Biochemist: The target is a winged helix-turn-helix transcriptional regulator from Pseudomonadota.

Target sequence: MKSEQALETCLCMDLRAAAHRLTQLYDEAMAASGVSVTQFSQLHKLLTMDNPNLKDLAEVTGLDRSTLGRNIRVLEKKGLVTMQVGEDARSKNIQVTAKGKTVFKEAAPHWYAVQANLKDRIGEQGRNQLNHLLGELIGAAS

Starting nanobody: QVQLVESGGGLVQVGGSLRLSCVVSGSKITNPDMGWYRQAPGKRREMVADIGFIDYINYAGSVKGRFTISRDNAKKTSYLQMNNVKPEDTGVYYCRLRIFLDYWGQGTQVTVSS

In silico complex, binder last:
């Protein structure tokens, strides 16, 4: 065995590859609903919040405001969200439209189906361990 | 910052009922996807009930038909109604909120006595 000479794979690149492949899986499952898994996740977070602006969304997503702004503009062009001037004149509140709620509701069962399939594949204990390890890695990068 | 506070734990007799509450504070969250987990001594934390997108609800098999998860968005609160409790329901009950990271409360002890 050549364990001493084997190159260790890069954790960052391994996680990105896994995330890329999982993104494709979710996107394929939700294609008929007209949203990507990223767009679905953004709609979900907006629906869980009271009159959120980009700052509020950045706090809960971990994404910078420029990235979120571009993502929200895509949702706006699709008619899934609208932006309105909030109580702070420098910020705009983001509202999910009736169309956005309908799309989210249509996509949700497909998202849950992928979640269930993946949980069956890796098991309940595997799912718990993965969550723990991801939390550790996120904490170390903070 | 997000904080979760559980309450309603305590001592309950076999066959009895108990209602746990979890209040979310420190954010604009009004319709939280919440879960309840429990940990018995010497065991790993396990899912008990989860209420997610558009009220998708899931229960552990061991509590199905006995426990009910619900939420009150106006109060930013999730509830776990525990009916017909059994000795194996004893443990520390945690609420969970998942947005970007998992947020957990400190836990509330439930002890089922015979």
């Amino acid at each position: 065995m050549k364990s001493e000479q084997a190159l260790e794979t890069c954790l960052c690149m391994d996680l990105r590859a896994a995330a890329h492949r999982l993104t494709q899986l979710y996107d394929e499952a939700m294609a008929a609903s007209g949203v990507s898994v990223t767009q679905f996740s953004q709609l979900h977070k907006l629906l869980t919040m009271d009159n959120p602006n980009l700052k509020d969304l950045a706090e809960v997503t971990g994404l910078d405001r420029s990235t979120l702004g571009r993502n929200i503009r895509v949702l706006e062009k699709k008619g899934l969200v609208t932006m309105q001037v909030g109580e702070d004149a420098r910020s705009k509140n983001i509202q999910v439209t009736a169309k956005g709620k309908t799309v989210f509701k249509e996509a949700a069962p497909h998202w849950y189906a992928v979640q269930a399939n993946l949980k069956d594949r890796i098991g309940e204990q595997g799912r718990n361990q993965l969550n723990h390890l991801l939390g550790e890695l996120i904490g170390a990068a903070s | 910052q997000v904080q979760l506070v559980e309450s309603g734990g305590g001592l309950v007799q076999v066959g009895g009922s108990l209602r746990l509450s979890c209040v979310v504070s420190g954010s604009k969250i009004t319709n939280p996807d919440m879960g309840w987990y429990r940990q018995a001594p010497g065991k790993r934390r396990e899912m008990v009930a989860d209420i997610g997108f558009i009220d998708y609800i899931n229960y552990a098999g061991s509590v199905k038909g006995r426990f009910t998860i619900s939420r009150d968005n106006a109060k930013k609160t999730s509830y776990l109604q525990m009916n017909n409790v059994k000795p194996e329901d004893t443990g520390v009950y945690y609420c969970r909120l998942r947005i970007f990271l998992d947020y957990w409360g400190q836990g509330t002890q439930v002890t089922v006595s015979s």

Structural biologist: All the structures and outcomes we discuss are computed, not measured.

Biochemist: Numbering sequentially along each chain, the first step is F to D at position 100, in the nanobody's CDR3. How does it fare?

Structural biologist: It ranks better than the start and becomes the current lead. The starting design has no reliable pose, whereas D100 lies against the target's K45 and T61 and forms a salt bridge with K45. That charge pairing, impossible for phenylalanine, probably helps anchor the loop.

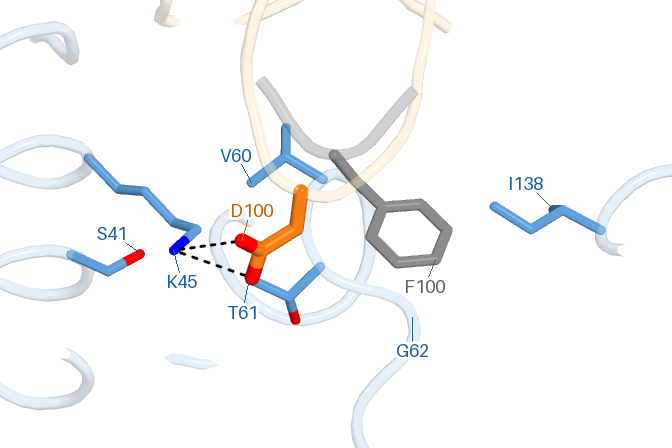
F to D at position 100 near target K45 and T61, with the old side chain gray, the new one orange and target residues blue. Here and below, any dashes link polar atoms that lie close in one sampled model; only those that persist from model to model count as bonds in the text.

Biochemist: What about L to F at position 101, next door?

Structural biologist: That scores far below the current lead. L101 rests on target V60, T61 and G62, with a backbone-to-backbone hydrogen bond to V60. With phenylalanine, the pose becomes uncertain. A rigid ring may not fit where the backbones approach so closely.

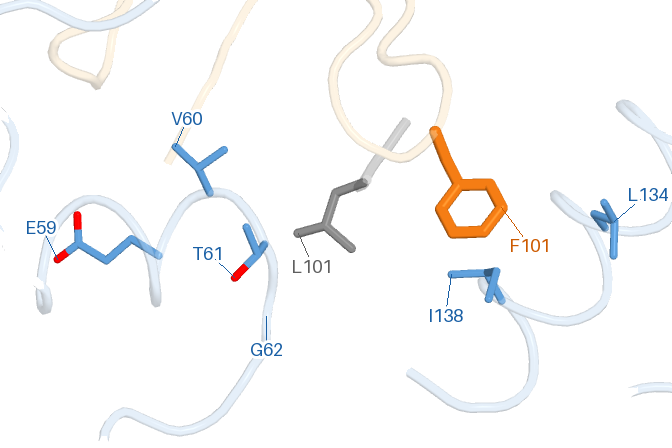
L to F at position 101, beside target V60, T61 and G62.

Biochemist: In CDR1, what does D to E at position 33 do?

Structural biologist: The design ranks worse. D33 hydrogen-bonds to target H44, while the glutamate version has no dependable placement. The charge is unchanged, so the extra carbon may push the carboxylate out of position.

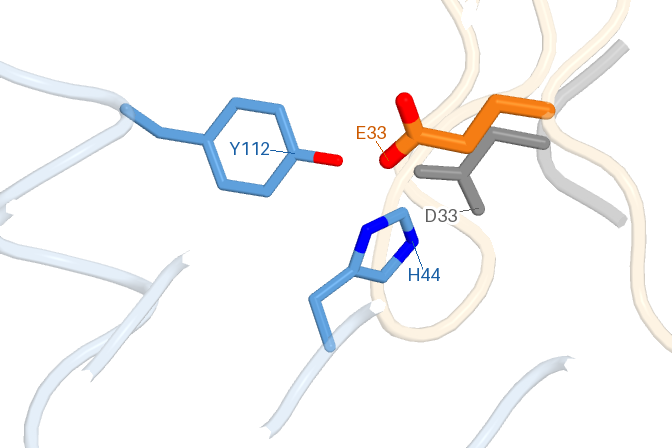
D to E at position 33, with target H44 and Y112.

Biochemist: And N to L at position 31, in the same loop?

Structural biologist: It scores below the current lead. N31 makes a main-chain hydrogen bond with target T48, and leucine leaves the pose unresolved. Leucine has the same backbone groups, so the contact doesn't explain this; perhaps asparagine supports the loop's shape.

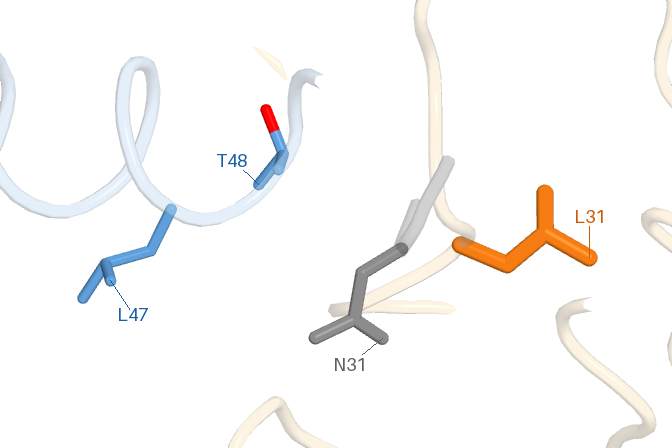
N to L at position 31, near target L47 and T48.

Biochemist: How about I to V at position 29, also in CDR1?

Structural biologist: This mutation ranks worse. I29 only grazes target T48, M49 and V60, yet with valine no convincing pose emerges. Even light contact may depend on isoleucine's extra carbon, or that carbon may brace the loop itself.

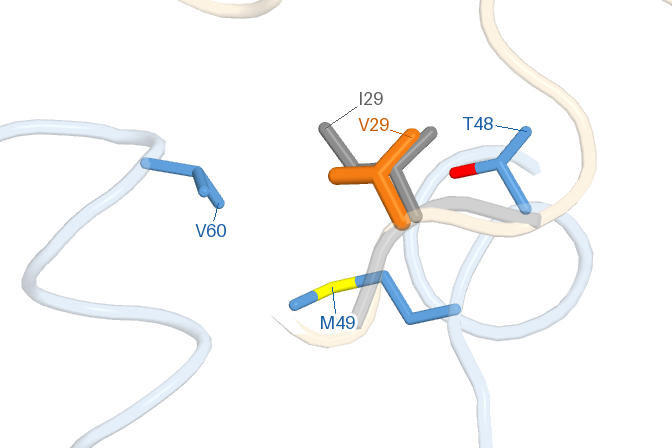
I to V at position 29, with target T48, M49 and V60.

Biochemist: The next step is R to E at position 96, in CDR3.

Structural biologist: It ranks far worse. R96 hydrogen-bonds to target N131, and with glutamate the binder has no trustworthy placement. The side chain gets shorter, loses its hydrogen-bond donors and reverses charge, and any of those could matter.

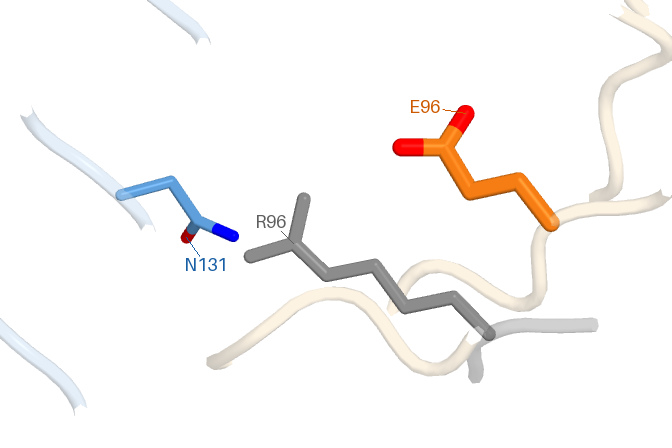
R to E at position 96, near target N131.

Biochemist: Turning to CDR2, where does Y to R at position 56 land?

Structural biologist: About level with the current lead, which keeps its tyrosine. Both residues lie against target Y112, plausibly because arginine's long chain and flat tip can stand in for a ring. Meanwhile, the binder's F53 trades packing on target L47 for packing on Y112.

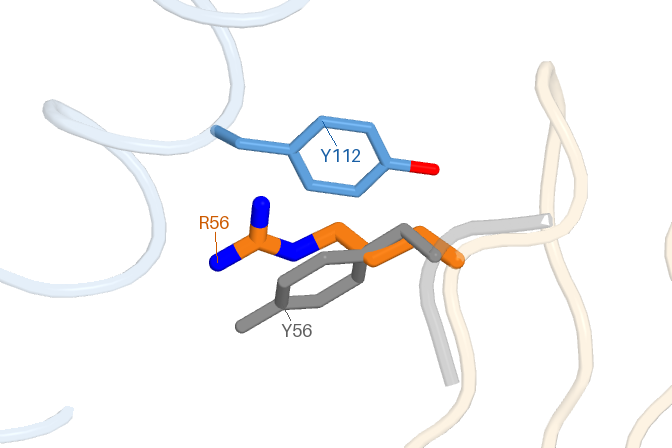
Y to R at position 56, beside target Y112.

Biochemist: What happens with I to Y at position 54, in that loop too?

Structural biologist: It scores above the current lead and replaces it. I54 leans on target Y112, whereas Y54 settles against F104, K105 and A108. The broad ring seems suited to this helical patch, which offers an aromatic neighbor, a lysine's carbon chain and a small alanine. The binder's framework G61 also gains a hydrogen bond from its backbone to target E124.

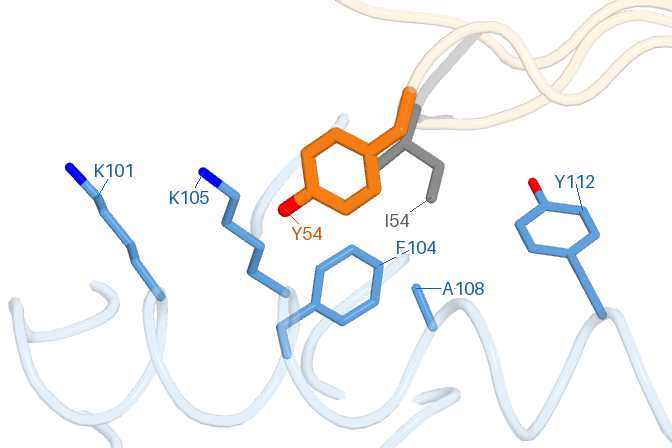
I to Y at position 54, with target F104, K105, A108 and Y112.

Biochemist: And Y to V at position 56?

Structural biologist: Valine ranks worse, though it still touches target Y112. Elsewhere, binder I29, N31 and M47 gain packing on target V60, T48 and N128, respectively. However, binder R44 leaves target H132, and the bond from G61 to E124 disappears. Since arginine is tolerated here, the position seems to need size or reach more than an aromatic ring.

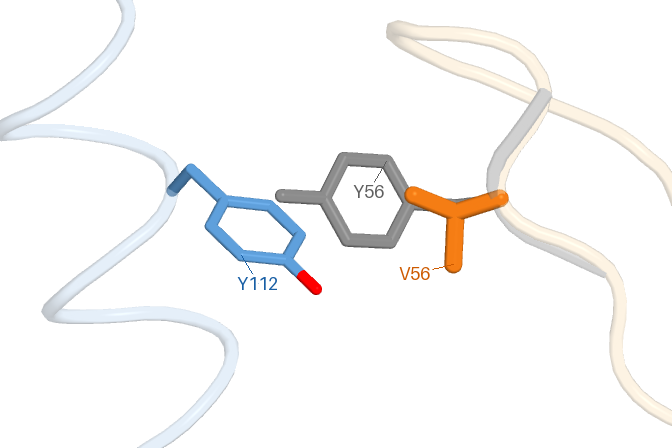
Y to V at position 56 beside target Y112, with the old binder laid onto the new pose.

Biochemist: Back in CDR3, what comes of I to L at position 99?

Structural biologist: Leucine ranks better, giving a new lead. I99 sits against target K45 and V60, while L99 contacts T48 and V60. The two are equal in size, so branching farther from the backbone probably gives a better fit to the methyl groups of T48 and V60.

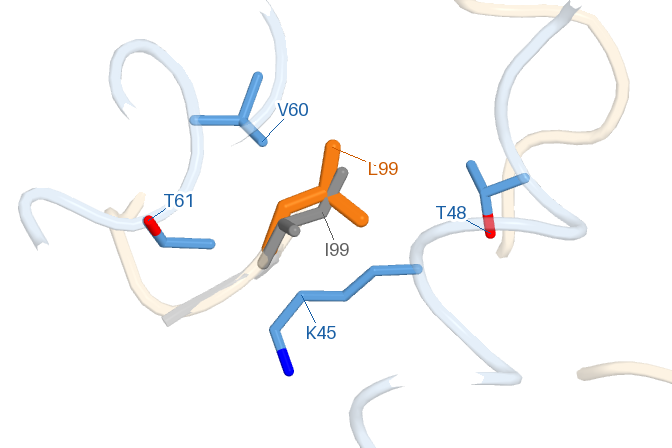
I to L at position 99, among target K45, T48, V60 and T61.

Biochemist: How does N to D at position 58, in CDR2, compare?

Structural biologist: It scores above the current lead and is carried forward. N58 merely brushes target K119, but D58 forms salt bridges with both K119 and R127. The shape hardly changes, so adding negative charge beside these basic residues is the likely benefit.

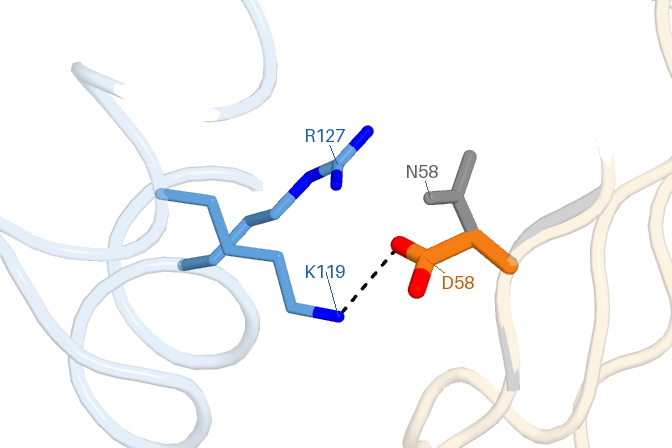
N to D at position 58, with target K119 and R127.

Biochemist: What about Y to I at position 54, restoring the original residue?

Structural biologist: The reversal ranks worse, so tyrosine stays. Isoleucine keeps the contacts with target K105 and A108 but loses F104, and binder T30 loses a hydrogen bond to the backbone of target T48. This supports the idea that the ring's reach toward F104 matters.

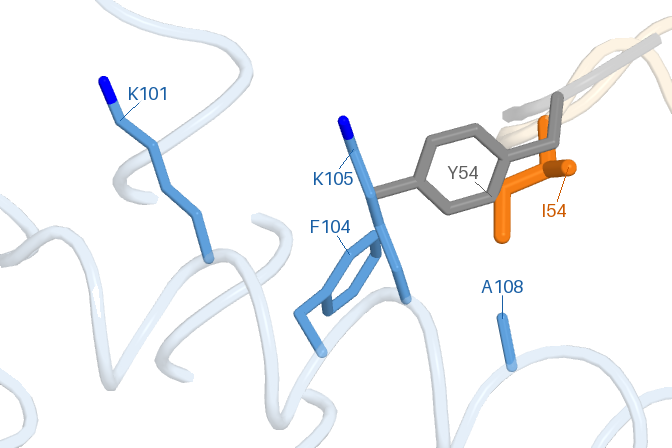
Y to I at position 54, near target F104, K105 and A108.

Biochemist: And G to A at position 52, in the same loop?

Structural biologist: That design scores far below the current lead. G52 makes only glancing contact with target Y112, and alanine leaves the pose in doubt. There may be no room for a methyl group, or the loop may need glycine's backbone freedom.

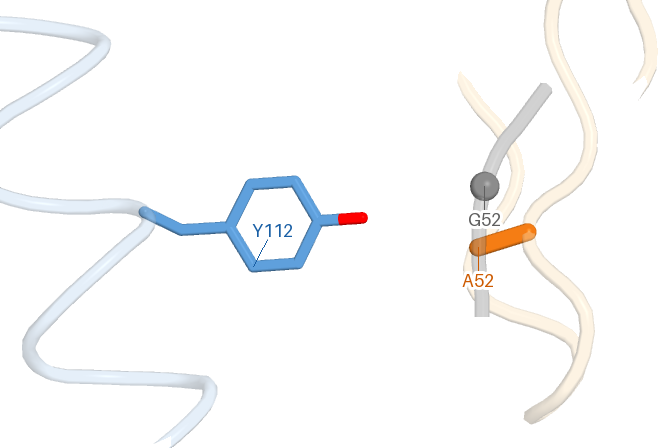
G to A at position 52, near target Y112.

Biochemist: In CDR1, how does S to N at position 27 do?

Structural biologist: It ranks about the same, and serine is retained. S27 skims target M49 and E59, while N27 skims M49 and D56. Neither engages closely, which probably explains why these polar residues are interchangeable.

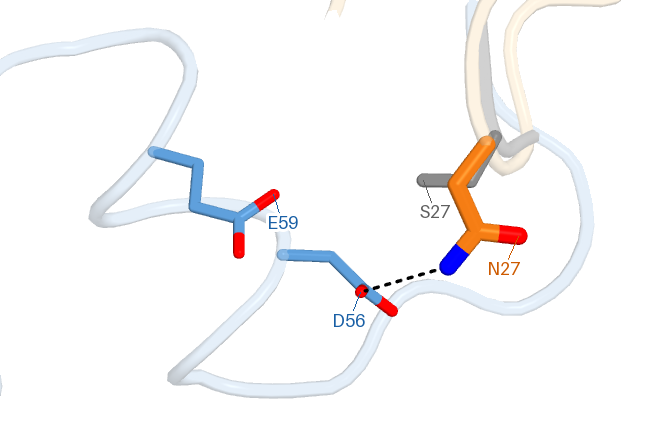
S to N at position 27, with target D56 and E59.

Biochemist: What follows from R to G at position 98, in CDR3?

Structural biologist: It ranks worse. R98 has only marginal contact with target N131, and glycine has no consistent contact at all. Binder I29 also comes off target T48, and L101 loses its backbone bond to V60. Glycine may loosen the loop that positions those neighbors.

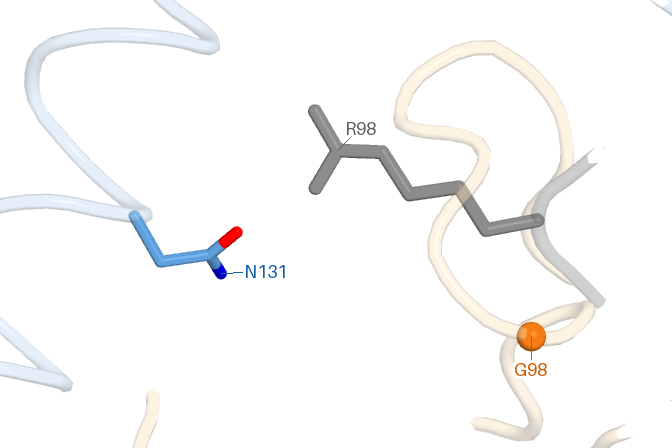
R to G at position 98, near target N131.

Biochemist: And F to Y at position 53, in CDR2?

Structural biologist: Tyrosine scores below the current lead. Both rings nestle against target H44, L47 and F104, with a hydrogen bond from their backbone to Y112, so the local contacts don't explain the difference. Binder I29 does lose its packing on T48, and the hydroxyl may be awkward in this largely nonpolar spot.

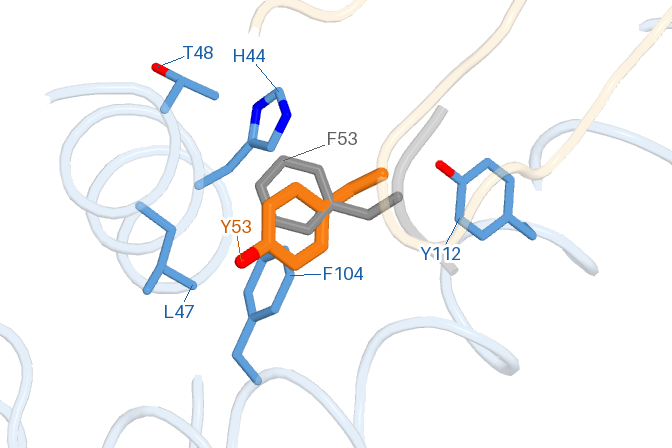
F to Y at position 53, among target H44, L47, F104 and Y112.

Biochemist: Which design comes out best overall?

Structural biologist: The one combining F to D at position 100, I to Y at position 54, I to L at position 99 and N to D at position 58. It ranks far better than the start, and its interface is predicted with confidence.

Final nanobody: QVQLVESGGGLVQVGGSLRLSCVVSGSKITNPDMGWYRQAPGKRREMVADIGFYDYIDYAGSVKGRFTISRDNAKKTSYLQMNNVKPEDTGVYYCRLRLDLDYWGQGTQVTVSS

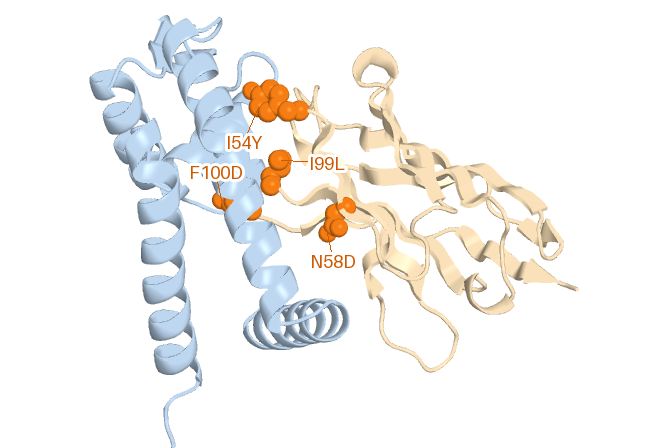
The whole final complex, with the target pale blue, the binder pale orange and side chains that differ from the start as orange spheres.

Biochemist: So what does this target want from a binder?

Structural biologist: The predictions favor acids facing its basic residues: binder D100 at K45, and D58 at K119 and R127. In CDR2, they favor F53 against target H44, L47 and F104, Y54 against F104, K105 and A108, and a large residue at 56 against Y112. In CDR3, leucines at 99 and 101 suit the surface around target V60.

They also favor keeping binder D33 for target H44, along with I29 and N31 in the CDR1 stretch whose backbone bonds to target T48 and D50. There, binder K28 pairs with target D56, though no step tests it.

The predictions argue against added bulk at binder positions 52 and 101, a longer acid at 33, a hydroxyl at 53, shortening 29, 54 or 56, and replacing R96 with an acid or R98 with glycine.